Minibinder variants against a Christensenella ribosomal protein S18-alanine N-acetyltransferase

The target is ribosomal protein S18-alanine N-acetyltransferase from Christensenella.

Target sequence: MRALSDVVIRRAERGDLEDIHYCENSSFDLPWSYAMLYDDIIENDNTVYLVVEKDGTIIGYGGMWIILDEAHITNVCILPAYRGRGYAYALMKELNRAAKEHGADAMSLEVRVSNKAALRLYKKCGFSIHGIRKRYYSNNGEDAYVMWTERGPGLEAL

Starting minibinder: MLEGYTEEEEFEKFEELAKTNKKFRKLIKRLKRIQKSPGFKAQDVAKIARLVRRAYLKAIASQ

Predicted starting complex, target first:
């Protein structure tokens, strides 16, 4: 159990799925369906999903795929009313800790090039831009930055 | 997909590695399940496929 003084960050459970789905729909233009969340959170043993719980309420969640020695972030979000308070940063730190516990020594993600707030957060978390995936987001054709922590794709086979 | 291979040839390469690499075998099972699932968007399926290819190439390069 890891927390700021007023939240608990813990493993997602089946009972959290409706709240996670609400967070997802509140945060993304291309949200995952409930069925995708169920599959990736409940049925997939190669993932880690965490929730941010404040006073018994789920206010955010985040997760990642563990693929060999790498963790690949799928989604990270905090409900709009709770943004700007350090909760997303705390969630990212817990995801990093969980990634290390699962044998991953690098993390990656994709993020809209226009999402300046998320870019600032990820840079603070030790990610840097390694490339661009052109027209990655199908809703508007927006590019994504590909970001990695320092131990990204260039470290494994010199 | 692996450069120069068809999807079928690529998958044959993946199956070959999966015979001796348990972690990679789990990744292939995941990819197959996602490809058949109606709930996953094309971009998410493409992402996992790219990551499986990356894992394959890393494993081969270390041999």
């Amino acid at each position: 159990m890891r927390a700021l003084s007023d939240v608990v960050i813990r493993r997602a459970e089946r009972g959290d799925l409706e709240d996670i789905h609400y967070c997802e729909n509140s945060s993304f233009d291309l949200p995952w369906s409930y069925a995708m969340l169920y599959d990736d959170i409940i049925e997939n043993d190669n993932t880690v999903y965490l929730v941010v719980e404040k006073d018994g309420t789920i206010i955010g969640y985040g997760g990642m795929w563990i693929i060999l020695d790498e963790a690949h972030i799928t989604n990270v979000c905090i409900l709009p009313a709770y943004r700007g308070r350090g909760y997303a940063y705390a969630l990212m730190k817990e995801l990093n800790r969980a990634a290390k516990e699962h044998g991953a020594d690098a993390m990656s993600l994709e993020v809209r090039v226009s999402n300046k707030a998320a870019l600032r957060l990820y840079k603070k978390c030790g990610f840097s831009i390694h490339g661009i995936r052109k027209r990655y987001y199908s809703n508007n054709g927006e590019d994504a930055y590909v970001m990695w922590t320092e131990r990204g794709p260039g470290l494994e086979a010199l | 997909m692996l450069e120069g291979y068809t999807e079928e040839e690529e998958f044959e390469k993946f199956e070959e590695l999966a015979k001796t690499n348990k972690k990679f075998r789990k990744l292939i099972k995941r990819l197959k399940r996602i490809q058949k699932s109606p709930g996953f968007k094309a971009q998410d399926v493409a992402k996992i496929a790219r990551l499986v290819r990356r894992a394959y190439l890393k494993a081969i390069a270390s041999q």

All structures and binding changes described here are computed by a model that scores predicted interfaces, and none is measured.

The starting design serves as the reference until a mutant outranks it. K58N replaces a lysine near the end of the binder's third helix that forms salt bridges with target D69 and E70. The mutant ranks worse, so K58 stays. The model cannot place it reliably on the target, but a short, neutral asparagine presumably lacks both the reach and the charge to engage this acidic patch.

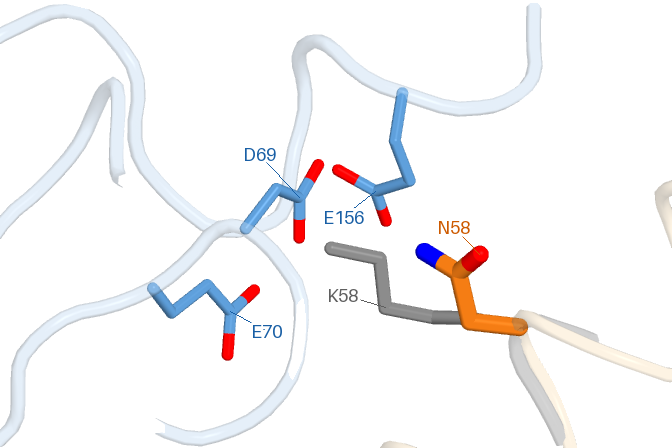
K58N is laid onto the reference pose, with the old side chain in gray, the new one in orange and target D69, E70 and E156 in blue. These views use one predicted model apiece and draw its polar contacts as dashes; the text counts only contacts that most of the models share.

R33K changes a residue in the binder's second helix that pairs with target D39. It scores about level with the reference and is not carried forward. The lysine keeps the salt bridge to D39 and adds one to target E43, while binder K41 loses its contact with target L30. Either long, positive side chain appears to serve here.

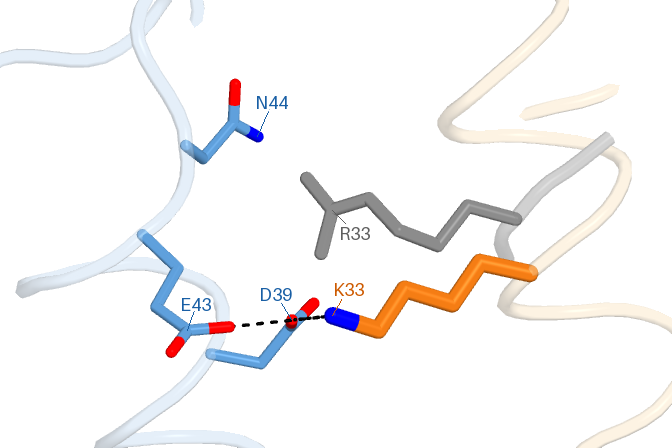
R33K is shown with target D39, E43 and N44.

Binder R50, in the third helix, rests against target R133 and Y136, with its positive charge close to that of R133. The substitution R50V ranks far worse, and the arginine is kept. There is no dependable pose to inspect. Any relief from charge repulsion is probably outweighed by lost packing and by the poor fit of a short, beta-branched residue in a helix.

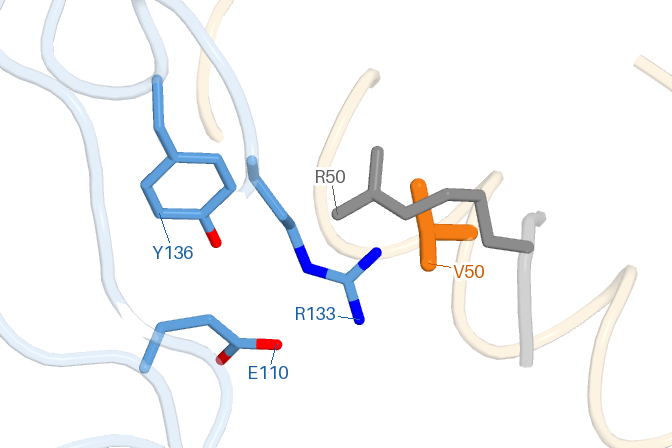
R50V is shown beside target E110, R133 and Y136.

L27I alters a leucine in the binder's second helix that has no consistent contact with the target. The ranking is essentially unchanged, and L27 remains. The isoleucine does touch target I67, but this added hydrophobic contact seems too minor to matter.

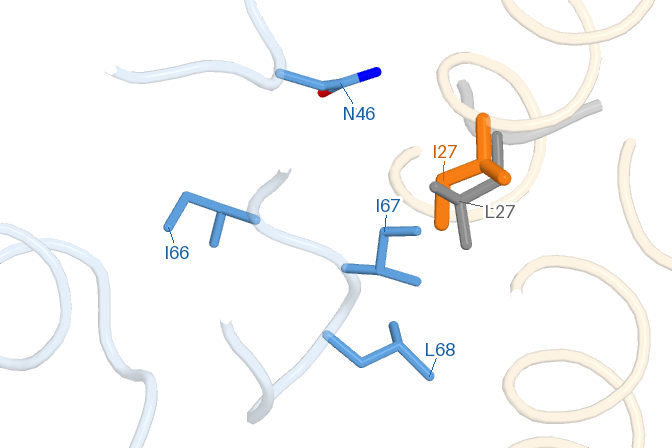
L27I appears with target N46, I66, I67 and L68.

Early in the third helix, binder D44 hydrogen-bonds to target W32 and lies against both W32 and M36. D44F scores below the reference and is set aside. Its position on the target is uncertain. Although the neighbors are hydrophobic, phenylalanine cannot accept a hydrogen bond as aspartate does, which may account for the drop.

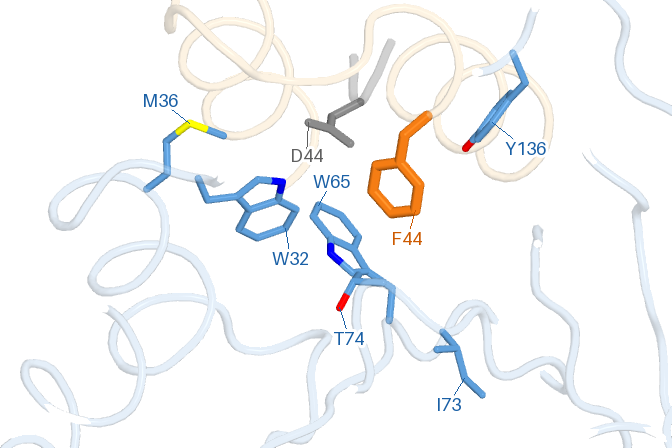
D44F is shown among target W32, M36, W65, I73, T74 and Y136.

I48L exchanges one isomer for another in the binder's third helix, where the isoleucine sits against target W65. The result ranks far worse and is dropped. The model settles on no trustworthy arrangement, so contacts cannot explain the size of the loss. Since the two residues are similarly hydrophobic, the site may be sensitive to side-chain shape.

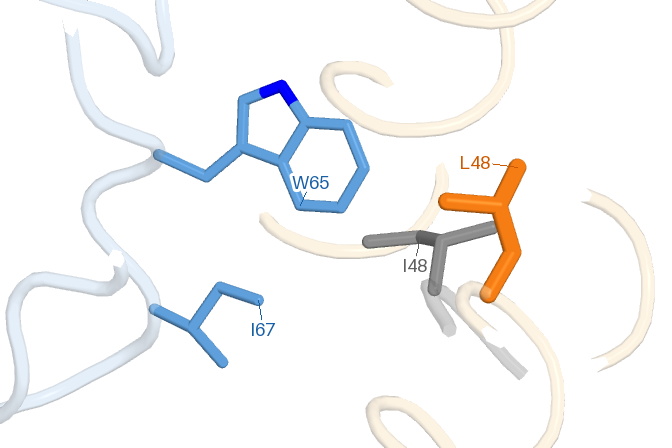
I48L is laid onto the reference pose next to target W65 and I67.

One turn along that helix, L51T replaces a binder leucine nestled against target W65 and H72. This mutant falls far below the reference, so L51 stays. No reliable complex emerges. Threonine is shorter, more polar and less suited to a helix, and it probably fails to cover the aromatic surface that leucine reaches.

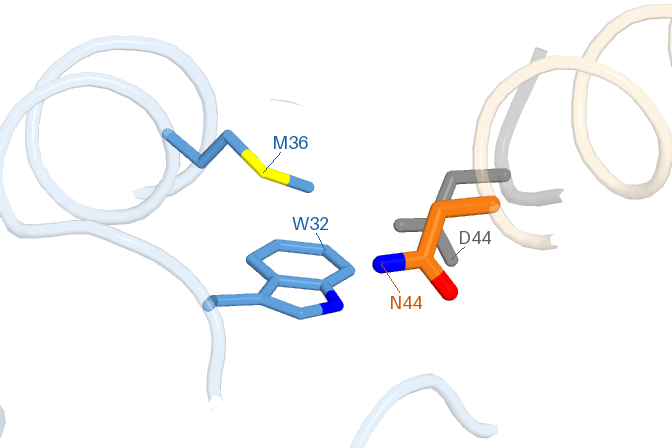
L51T is superimposed on the reference pose, with target W65, I67 and H72.

D44N puts an amide in place of the binder carboxylate that hydrogen-bonds to target W32 beside M36. It ranks worse, and the aspartate is retained. The asparagine still touches W32 and M36, but the hydrogen bond is gone. Elsewhere, binder L27 gains contact with target N46 and binder K41 leaves target L30. Taken with D44F, this suggests that the position needs a strong hydrogen-bond acceptor, and that matching the size of aspartate is not enough.

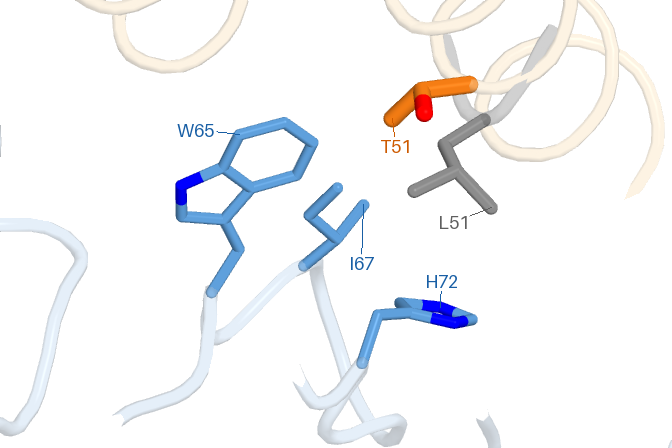
D44N is shown with target W32 and M36.

I48Y introduces an aromatic ring where the binder's isoleucine meets target W65. The mutant scores above the reference and takes its place. The tyrosine keeps the contact with W65 and extends to target I67, although binder K41 no longer rests on target L30. A broad, flat ring likely covers more of this hydrophobic strand than either isoleucine or leucine can.

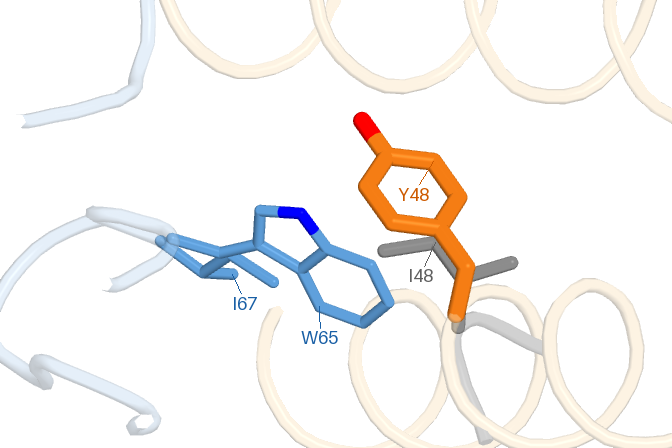
I48Y is shown against target W65 and I67.

On the I48Y background, R30W replaces an arginine in the binder's second helix that forms salt bridges with target D39 and D40 and touches target N44. It ranks better, making R30W/I48Y the reference. The tryptophan gives up the salt bridges and lies across target D39, E43 and N44. Exposed charge pairs often contribute little because water competes for them, so the surface covered by the indole may be worth more, even on an acidic patch.

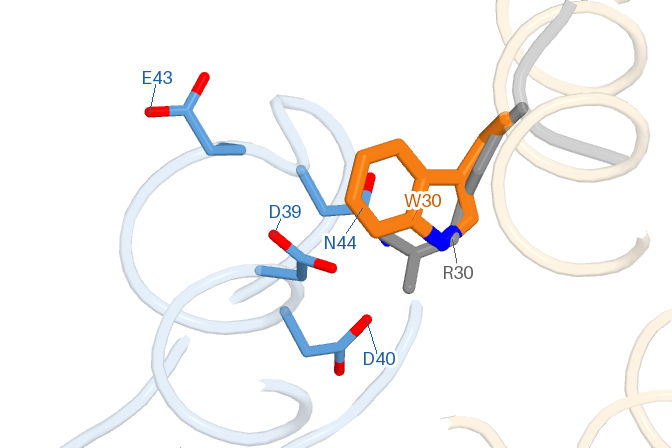
R30W appears with target D39, D40, E43 and N44.

R50Y removes the binder charge that, in the current reference, still sits close to target R133. The mutant scores below the reference and is not kept. The tyrosine only grazes R133, and binder R54 loses its packing against target E70. As with valine, removing the apparent repulsion brings no net benefit, perhaps because the long, flexible arginine fits this space better than a rigid ring.

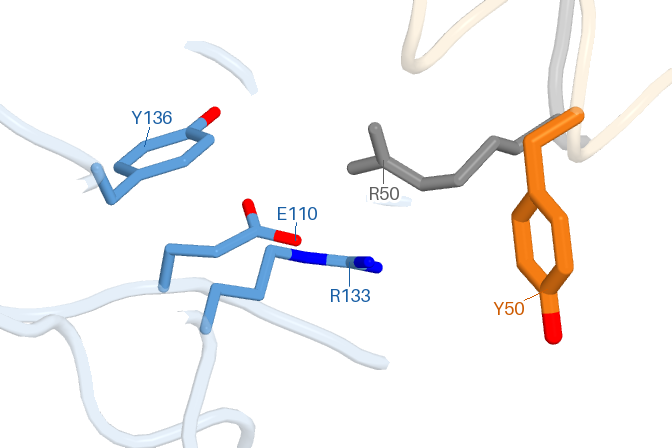
R50Y is shown near target E110, R133 and Y136.

Binder K41 lies in the loop between the second and third helices and now hydrogen-bonds to the backbone of target L30. With K41P the ranking holds steady, and the reference keeps its lysine. The proline leans on target W32 instead, while binder R54 comes near the like charge of target R151. The lost and gained interactions may roughly cancel.

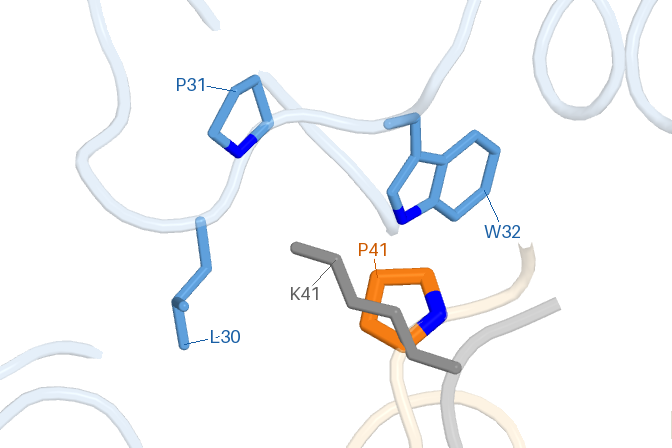
K41P is shown alongside target L30, P31 and W32.

R33H places a histidine where the binder's arginine forms a salt bridge with target D39. It ranks far worse, leaving R33 in place, and the model gives it no dependable placement. Histidine is shorter and mostly uncharged at neutral pH. Given that lysine is tolerated, the likely requirement is a positive charge on a side chain long enough to reach the target's acidic helix.

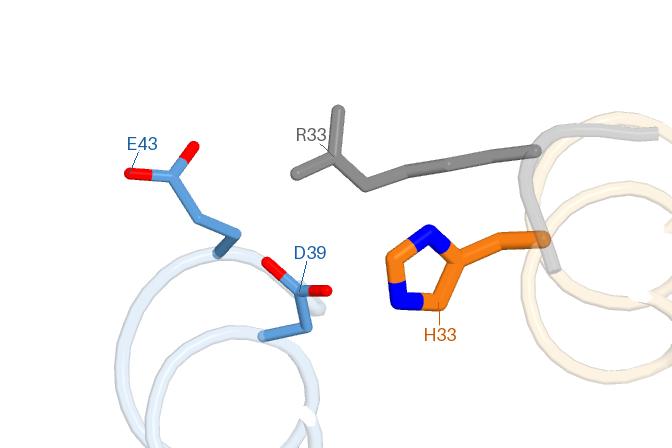
R33H appears with target D39 and E43.

At the start of the binder's third helix, Q43R changes a glutamine that lies against target Y136. The mutant and the reference score about the same, so Q43 stays. The arginine touches target Y137 as well as Y136, but the wider contact with this loop brings no evident gain in predicted binding.

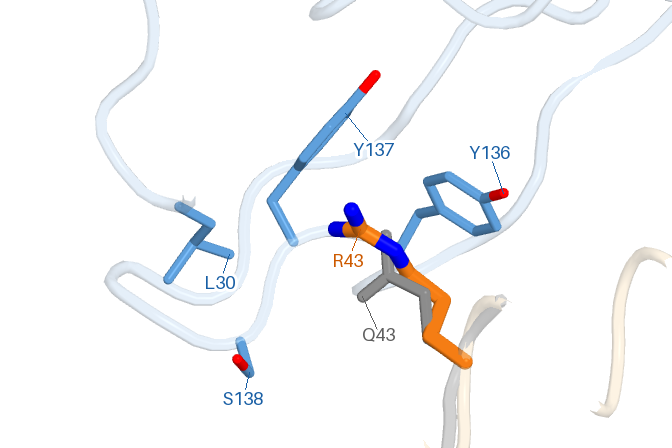
Q43R is shown with target L30, Y136, Y137 and S138.

R50P substitutes proline for the binder arginine next to target R133. This scores far below the reference and is discarded, with no reliable pose to examine. Proline in the middle of a helix breaks backbone hydrogen bonding and probably distorts a segment that carries much of the interface. Like valine and tyrosine, it also lacks the flexible reach of arginine.

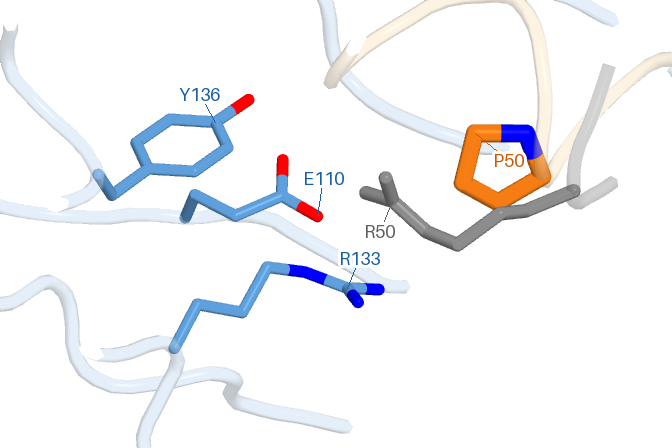
R50P is shown with target E110, R133 and Y136.

Binder R54, also in the third helix, makes a salt bridge with target E70 and presses against E70 and W148. R54I ranks far worse and is not adopted. The isoleucine finds no lasting contact with the target. Elsewhere, binder K23 loses target L68 and binder D44 loses target M36, while binder W30 gains contact with target D40 and binder R50 pairs with target E110. These gains apparently cannot replace a side chain that both complements an acid and reaches an aromatic ring.

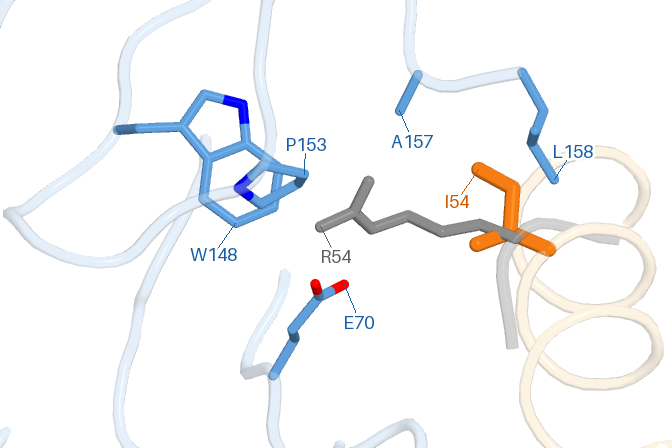
R54I appears among target E70, W148, P153, A157 and L158.

Q43M swaps the binder glutamine beside target Y136 for a nonpolar residue of similar length. The mutant lands far below the reference, which is unchanged. Methionine still touches Y136, so the contacts do not explain the loss. Because glutamine and arginine both serve here, a polar tip able to donate a hydrogen bond may matter.

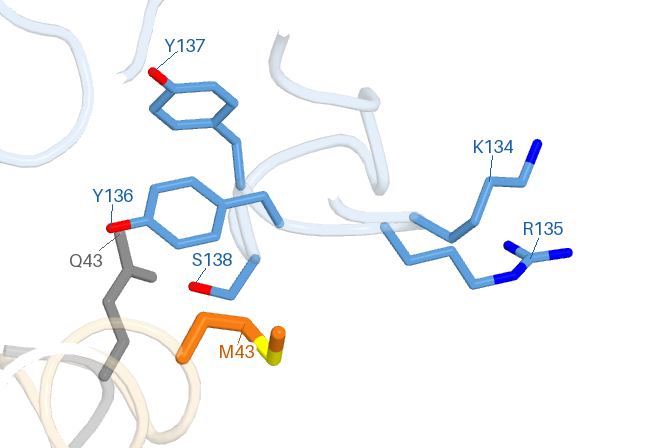
Q43M is shown beside target K134, R135, Y136, Y137 and S138.

F40W enlarges an aromatic residue in the binder's loop that rests on target M36. It ranks better, and R30W/F40W/I48Y becomes the reference. The tryptophan keeps M36, reaches target D39, D40 and W65, and hydrogen-bonds to D39. The indole seems well suited to this boundary between hydrophobic and acidic surface, offering a larger ring and an NH donor that phenylalanine lacks.

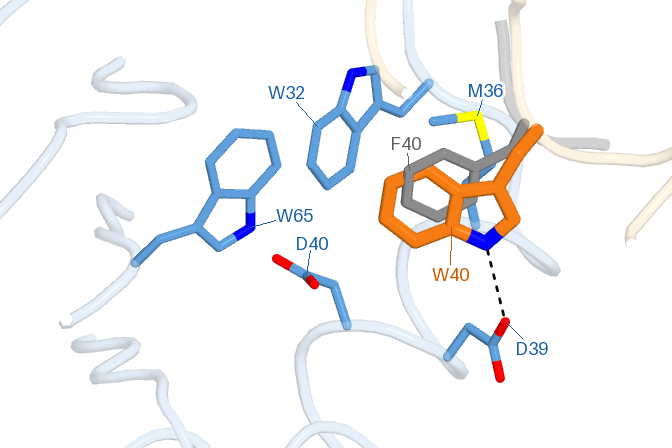
F40W is shown among target W32, M36, D39, D40 and W65.

W30R restores the starting residue where the binder's tryptophan covers target D39, E43 and N44. The reversion scores below the reference, so W30 stays. The arginine recovers its salt bridges with target D39 and D40 and still touches target N44. However, binder L27 and R33 lose their packing against target L68 and E43 respectively, and binder Q43 loses a hydrogen bond to the backbone of target Y136. The preference for tryptophan thus holds with W40 present, possibly because the ring helps seat the rest of the binder.

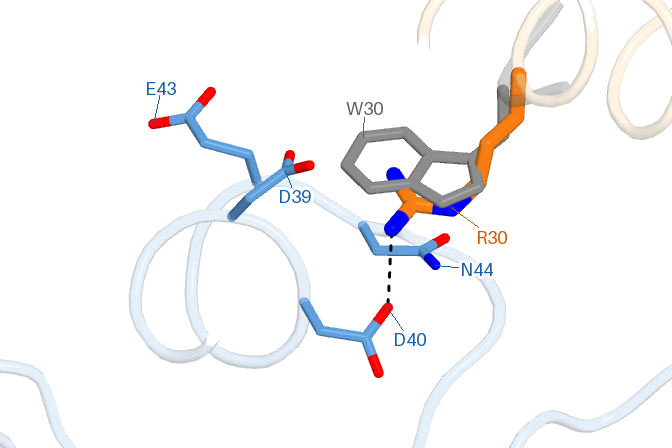
W30R appears with target D39, D40, E43 and N44.

The best design overall is R30W/F40W/I48Y. It ranks far better than the starting design, and its interface is predicted with confidence.

Final sequence: MLEGYTEEEEFEKFEELAKTNKKFRKLIKWLKRIQKSPGWKAQDVAKYARLVRRAYLKAIASQ

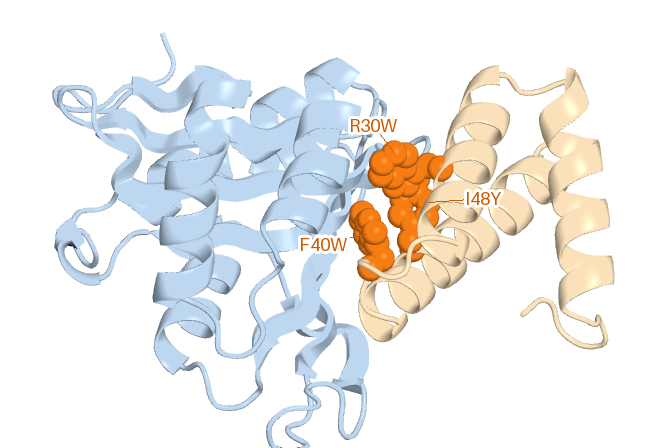
The whole final complex is shown with the target in pale blue, the binder in pale orange and the side chains of R30W/F40W/I48Y as orange spheres.

Against this target, the predictions favor large aromatic side chains at binder positions 30, 40 and 48, each supported by a single substitution. Binder Y48 and L51 cover the hydrophobic strand at target W65 and I67, with L51 also reaching target H72. Binder W40 links that patch to the target helix bearing M36, D39 and D40, and binder W30 lies over target D39, E43 and N44.

Around this center, the predictions favor specific polar residues on the binder: arginine or lysine at 33 for target D39, aspartate at 44 for target W32, arginine at 54 for target E70 and W148, and lysine at 58 for target D69 and E70. Binder position 43 does best with glutamine or arginine beside target Y136, and position 50 with arginine despite the nearby target R133. Binder K47 pairs with target E110 and hydrogen-bonds to the backbone of target I73, although no mutant tests its importance. There is some latitude at binder positions 27 and 41, which accept isoleucine and proline respectively.

The predictions argue against shortening or neutralizing the binder's charged residues at 33, 44, 50, 54 and 58, and against proline within the third helix, methionine at 43, leucine at 48 or threonine at 51. Similar size is no assurance of a similar ranking here, so a substitution should preserve the shape, charge or hydrogen bond that its site appears to use.